Biochemist: The target is a DUF2218 domain-containing protein from Hoyosellaceae.

Its sequence: MPESVAYVATDRAERYLKQLASHFGHKVPVVREGPHAEFSFDMGYGVADASRGYLVLTAQARSANDLVSVQDILARHLAEFGERDGLTVSWSPAIAA

The starting nanobody, numbered sequentially along the chain: EVQLVESGGGLVQAGGSLRLSCAASGFTFSDYEMDWYRQAPGKQRVVVASIISDDILIYSNSVKGRFTISRDNAKNTVYLQMNSLKPEDTAVYYCAAAPPVPGRAGPPLYWGQGTQVTVSS

Backbone model:
């Protein structure tokens, strides 16, 4: 299953993880365990993890098009939440997981 | 037994430089992602630099441009070159090792005992 990772440098990693989990918890299945959240989107899976002190996003899907969709969903919402912090999200090249 | 041993800390004037080293043993060093954390008095421990791979180096905004993380797999050692030091950089610096976890980042599994860095004005 194709997978891509983004490391987001922010002092507010847990805050943004909570915002993502709260926002998506009203829309899709979310599993939340401390500084870790998993999102079951229709086209794939998202992960947000703040346990290492950065906000680490993972996107997974069965196809390249679906992978881009998951990446876009995560990155757009994070960018909106962190507009004042000027967050940037740069995804790694897709790899087979 | 896993060990991470930091060295190279000390007292330095603002604007100066120090190079920290962290010697690792007891695990397959090249398989692990390596971090440097710091903890100032009365504050929580925070990550300042990580080396995920030779091509992926991550820095907190407070140290970006001044600190450089590197590793030497032949010597099982990770380094932190700290330049343009400020009094705000005063802290105990910890080396940490985290195995890569498919589908998510995991917390560090192993920690060193720390080395004190004190930056005087």
């Amino acid at each position: 299953m194709p997978e891509s990772v983004a490391y987001v440098a922010t002092d507010r990693a847990e805050r943004y993880l909570k915002q993502l989990a709260s926002h998506f918890g009203h829309k899709v299945p979310v599993v939340r365990e401390g500084p870790h959240a998993e999102f079951s989107f229709d086209m794939g899976y998202g992960v947000a993890d703040a346990s290492r002190g950065y906000l680490v996003l993972t996107a997974q899907a069965r196809s390249a098009n679906d992978l881009v969709s998951v990446q876009d969903i995560l990155a757009r919402h994070l960018a909106e939440f962190g507009e004042r912090d000027g967050l940037t999200v740069s995804w790694s090249p897709a790899i087979a997981a | 037994e896993v060990q991470l041993v930091e060295s190279g800390g000390g007292l330095v004037q603002a604007g100066g430089s120090l190079r920290l080293s962290c010697a690792a043993s007891g695990f397959t060093f090249s398989d692990y992602e390596m971090d440097w954390y710091r903890q100032a008095p009365g504050k929580q421990r925070v990550v300042v630099a990580s080396i995920i791979s030779d091509d992926i180096l991550i820095y907190s905004n407070s140290v970006k441009g001044r600190f450089t993380i590197s590793r030497d797999n032949a010597k099982n050692t990770v380094y932190l070159q700290m330049n343009s030091l400020k009094p705000e950089d005063t802290a105990v610096y910890y080396c940490a090792a985290a195995p890569p976890v498919p589908g998510r980042a995991g917390p560090p599994l192993y920690w060193g005992q720390g080395t004190q860095v004190t930056v005087s004005s």

Structural biologist: All structures and binding outcomes here are computational estimates, and none has been measured.

Biochemist: What does E33A/P102R do to the nanobody?

Structural biologist: It is predicted to bind better and becomes the current lead. In CDR1, alanine gives up the salt bridge to target R52 and only grazes it. In CDR3, P102 hardly reaches target E3, whereas the longer arginine rests against target I95. Either mutation could be responsible.

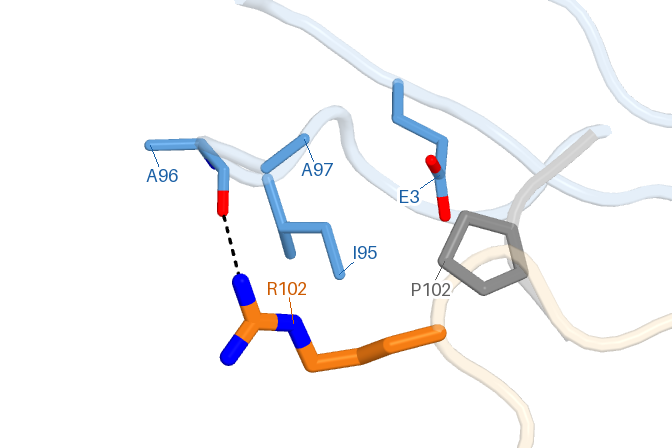
P102R near target E3 and I95, with the old binder laid onto the new pose, the old side chain gray, the new one orange and target residues blue. These views use one predicted model apiece and draw its polar contacts as dashes; some don't hold up in repeat predictions, and the text doesn't count them.

Biochemist: How about adding A98E/G106W?

Structural biologist: That ranks far lower. In the lead, A98 lies against target R52, and the G106 backbone hydrogen-bonds to target S51 and R52. The mutant cannot be placed reliably, so its contacts offer no explanation.

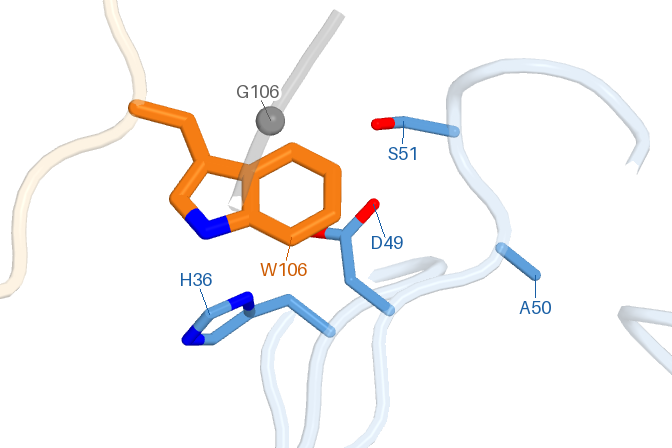
G106W laid onto the earlier design's pose, near target H36, D49 and S51.

Biochemist: And I58L/P99L/A105V?

Structural biologist: It underperforms in silico. Binder residue 58 keeps target Y54 but trades A9 for Y7, residue 99 loses its faint touch on target R52, and V105 meets target D49 as alanine does. The G106 backbone also loses its hydrogen bond to target R52, which may be the cost.

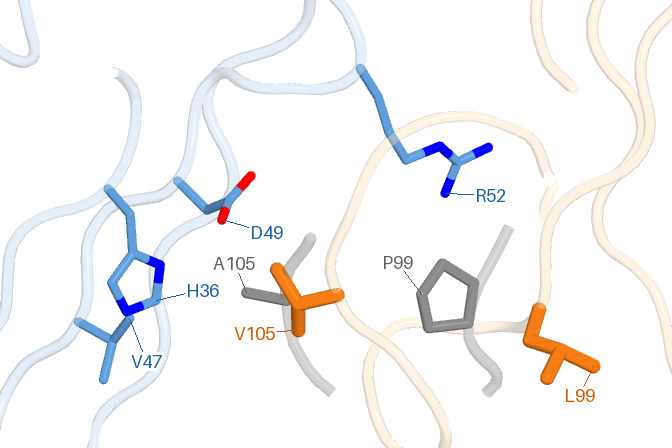
A105V and P99L with target H36, V47, D49 and R52.

Biochemist: What happens with L57P/R102P/G106L?

Structural biologist: It is predicted to be very damaging, and no credible complex emerges. In the lead, L57 has no stable target contact, R102 meets target I95, and G106 bonds to target S51 and R52. Proline might distort CDR2, but the mutations cannot be separated.

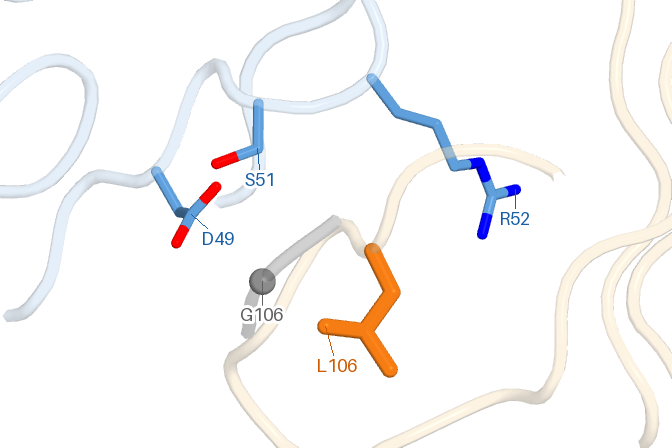
G106L with target D49, S51 and R52.

Biochemist: What about R102P/G106E?

Structural biologist: This is expected to reduce affinity sharply. P102 loses target I95, and E106 only skims target S51 and R52, without glycine's backbone hydrogen bonds. Binder D35 gains a salt bridge to target R52 and binder A105 settles against the same arginine, apparently without compensating.

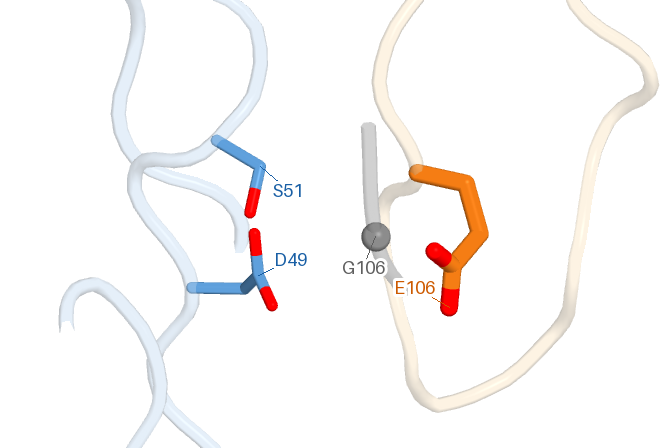
G106E with target D49 and S51.

Biochemist: How does A98G/P99E fare?

Structural biologist: It ranks lower. E99 makes a backbone hydrogen bond to target R52, which proline only brushes, but G98 loses most of alanine's contact with that arginine. Removing a methyl group and a rigid proline may loosen the loop more than the new bond can repay.

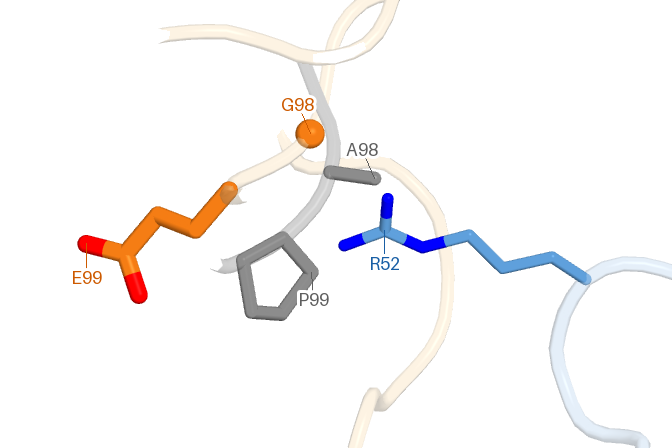
P99E and A98G with target R52.

Biochemist: And P100K/R102P/G106I?

Structural biologist: It is predicted to bind much worse. P100 has no lasting target contact in the lead, while the other mutations alter the residues facing target I95, S51 and R52. With no dependable model of the complex, the cause stays open.

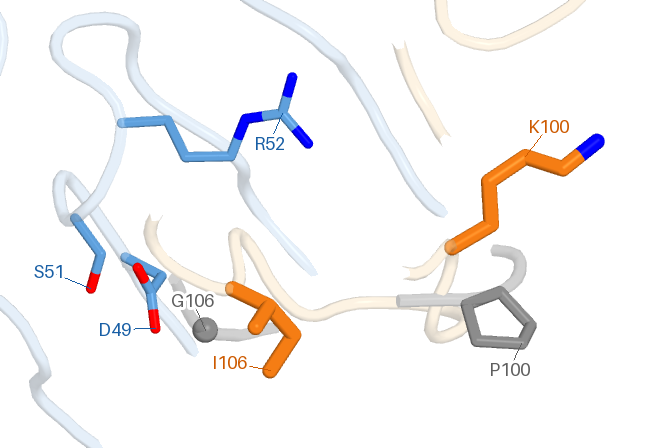
G106I and P100K with target D49, S51 and R52.

Biochemist: What comes of I58L/R102P/P107L?

Structural biologist: It underperforms the current lead in silico. L58 retains target A9 and Y54, and L107 keeps target S51 while adding a backbone hydrogen bond to it. P102 exchanges target I95 for glancing contacts with E3 and V5. That is the visible loss, though not necessarily the cause.

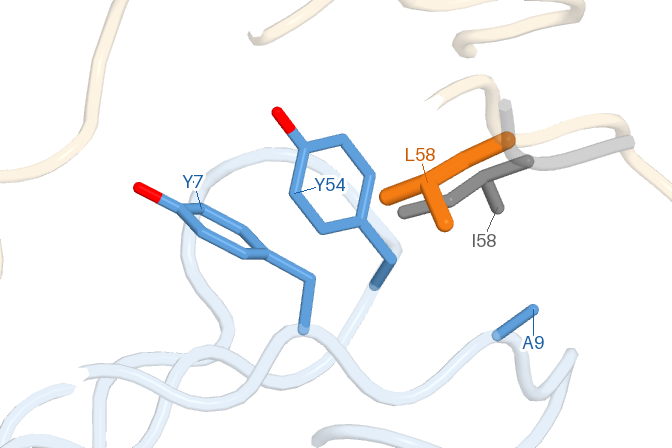
I58L with target Y7, A9 and Y54.

Biochemist: What does S50W/G103Y do?

Structural biologist: It ranks far lower, with no trustworthy binding geometry. In the lead, the small S50 sits against target Y54, and the G103 backbone hydrogen-bonds to target E3. An aromatic ring could crowd the first site or reshape the loop at the second.

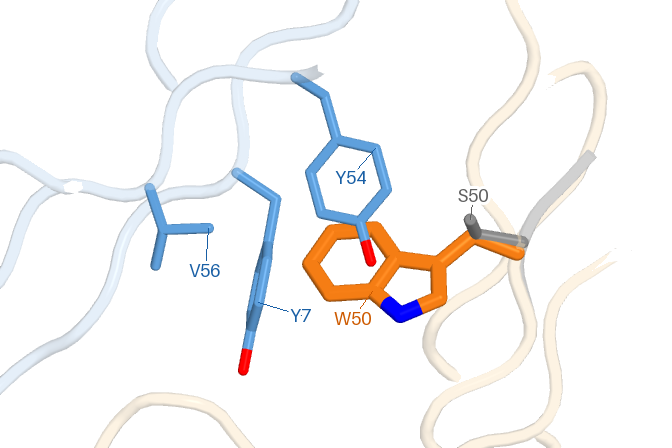
S50W with target Y7, Y54 and V56.

Biochemist: How about I56P/V101T?

Structural biologist: That is expected to reduce affinity greatly. Binder I56 and V101 both lean on target Y7 in the lead, with V101 also meeting target V5. The mutant's placement is uncertain, but proline may bend CDR2, and threonine's hydroxyl may suit this nonpolar patch poorly.

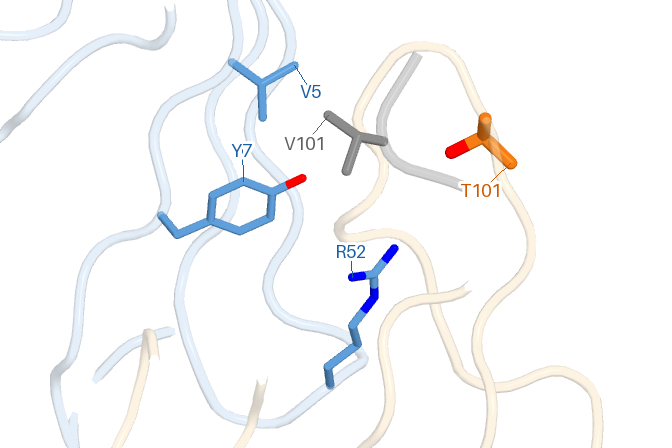
V101T laid onto the earlier design's pose, near target V5, Y7 and R52.

Biochemist: And S50W/G106K?

Structural biologist: It underperforms heavily in silico and gives no reliable complex. The mutations alter both a contact with target Y54 and the residue bonding to target S51 and R52. Both S50W mutants fare poorly, consistent with crowding, but neither isolates the tryptophan.

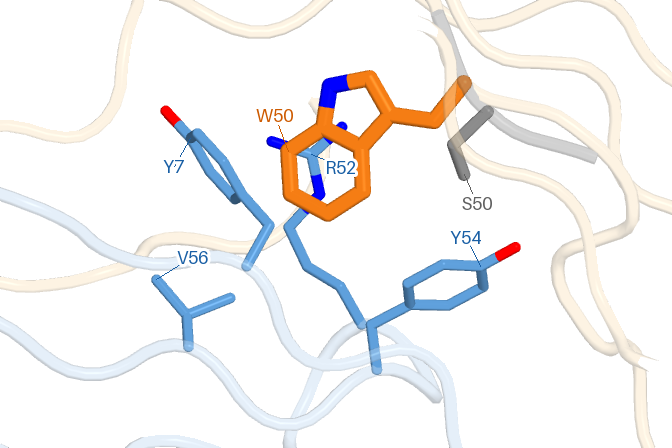
S50W with target Y7, R52, Y54 and V56.

Biochemist: What about P100K/R102P?

Structural biologist: The pair is predicted to be tolerated, ranking about level, so the lead stays. K100 gains faint contact with target V5 and Y7, P102 keeps target I95 and adds E3, and binder I52 loses target Y54. Arginine therefore seems dispensable at 102. The earlier mutant with this pair plus G106I ranks far lower, which implicates that isoleucine.

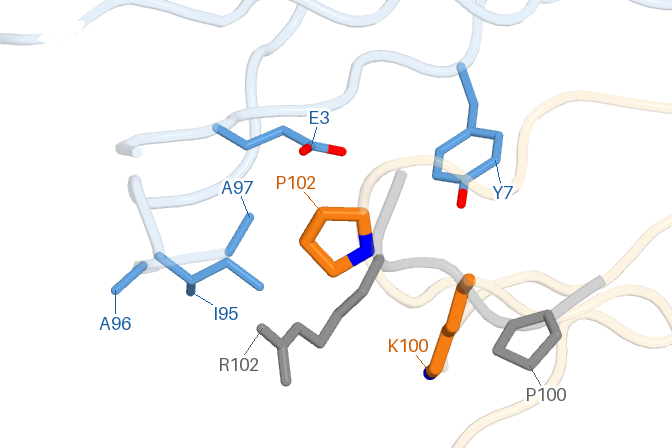
R102P and P100K with target E3, Y7 and I95.

Biochemist: How does A98Y/V101L/G106K do?

Structural biologist: It is predicted to bind far worse. All three side chains grow where the lead already meets the target: 98 at target R52, 101 at target V5 and Y7, and 106 at target S51 and R52. Crowding is plausible, but there is no convincing complex to confirm it.

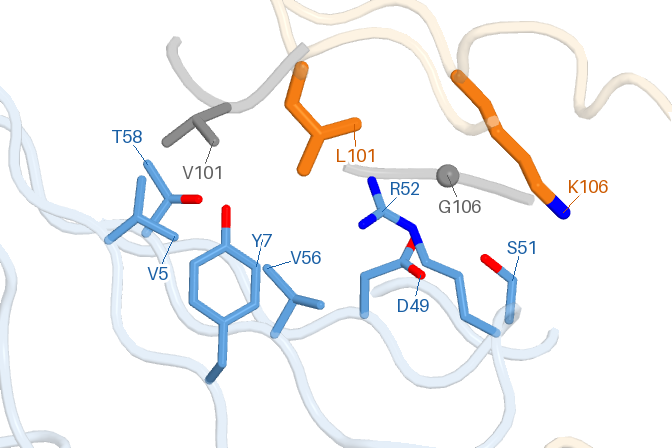
V101L and G106K laid onto the earlier design's pose, near target V5, Y7, S51 and R52.

Biochemist: And R102P/P107E?

Structural biologist: This mutant ranks lower. Residue 102 still rests on target I95 and residue 107 on target S51, so their own contacts explain little. Elsewhere, binder A98 loses target R52, perhaps through a shift in the loop.

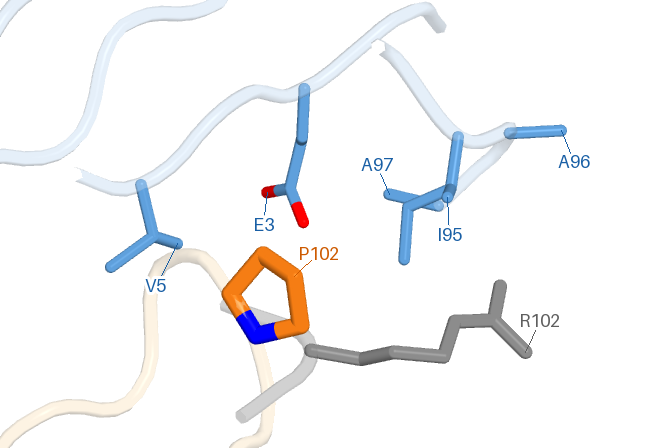
R102P with target E3, V5 and I95.

Biochemist: What happens with D31N/A105G/G106Y?

Structural biologist: It is expected to enhance affinity and becomes the current lead, retaining E33A/P102R. Residue 31 has no persistent target contact before or after. Where A105 simply rests against target D49, G105 makes a backbone hydrogen bond to it. Y106 keeps the backbone bond to target S51 but not R52, and binder A98 also loses that arginine. Meanwhile, binder V101 gains a backbone hydrogen bond to target Y7 and contacts with target D49 and R52.

So position 106 can hold a large side chain. The neighboring glycine may let the loop adjust around it, or tyrosine may be particularly suitable; no mutant separates these ideas.

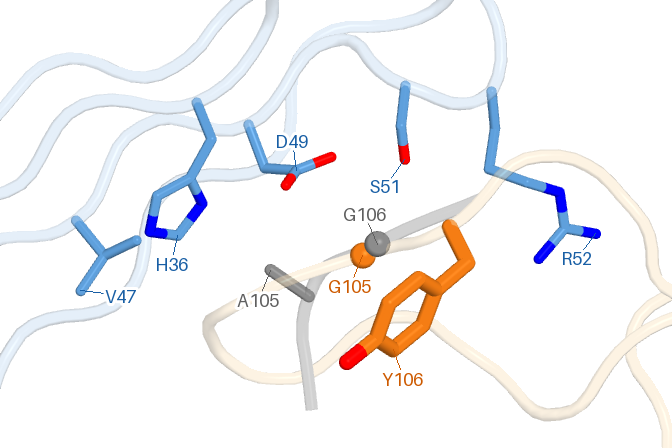
A105G and G106Y with target H36, D49, S51 and R52.

Biochemist: What does M34I/P107E do on that background?

Structural biologist: It outperforms the current lead in silico, and both mutations are kept. Residue 34 makes no regular target contact in either form, and residue 107 only grazes target S51 and R52 in both. The gains lie elsewhere: binder D35 hydrogen-bonds to target Y54, binder V47 nestles against the same tyrosine, and R102 meets target E3. That suggests an indirect adjustment. P107E also appears in a lower-ranking mutant, so it cannot take the credit on this evidence.

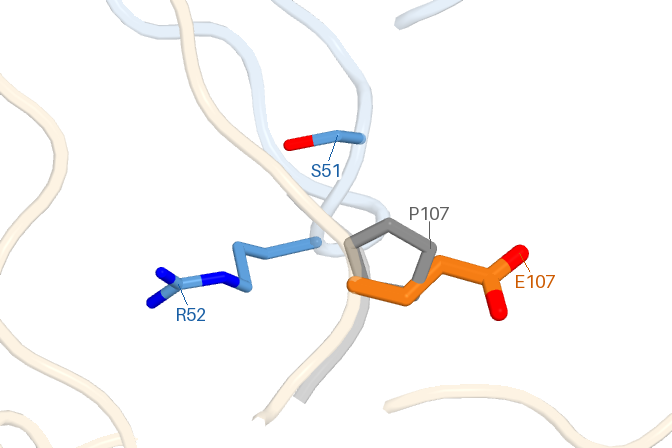
P107E with target S51 and R52.

Biochemist: Which design is best overall?

Structural biologist: That one, carrying D31N/E33A/M34I/P102R/A105G/G106Y/P107E. It ranks far higher than the starting nanobody, and its interface is predicted with confidence.

Its sequence: EVQLVESGGGLVQAGGSLRLSCAASGFTFSNYAIDWYRQAPGKQRVVVASIISDDILIYSNSVKGRFTISRDNAKNTVYLQMNSLKPEDTAVYYCAAAPPVRGRGYEPLYWGQGTQVTVSS

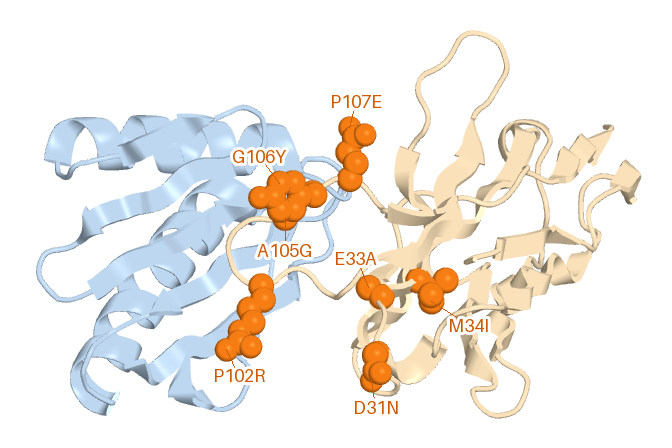
The whole final complex, with the target pale blue, the binder pale orange and side chains that differ from the start as orange spheres.

Biochemist: What does this target want from a binder?

Structural biologist: The predictions favor nonpolar cover over target Y7, A9 and Y54, supplied by binder V47, I52, I56 and I58. A small S50 and a hydrogen-bonding D35 complete the surroundings of target Y54. Binder V101 adds a compact hydrophobic side chain against target D49, R52 and V56.

They also favor a CDR3 that hydrogen-bonds through its backbone: P99 to target R52, V101 to target Y7, G103 to target T58, G105 to target D49, and Y106 to target S51 and, in the final model, R52 again. Loop shape probably matters greatly here, with glycines at 103 and 105 alongside tyrosine at 106. Binder Y37 hydrogen-bonds to the backbone of target R52, and binder P108 lies against that residue.

Two binder arginines complement acidic sites. R102 forms a salt bridge with target E3 and contacts I95, although proline can be tolerated there, while R104 pairs with target E33 and rests on H36.

The predictions disfavor mutants that put bulk at binder positions 50, 98 or 103, proline at 56 or 57, or a polar residue at 101, and every tested replacement of G106 that leaves A105 in place. Since these mutations all come in combinations, they are cautions rather than single-residue rules.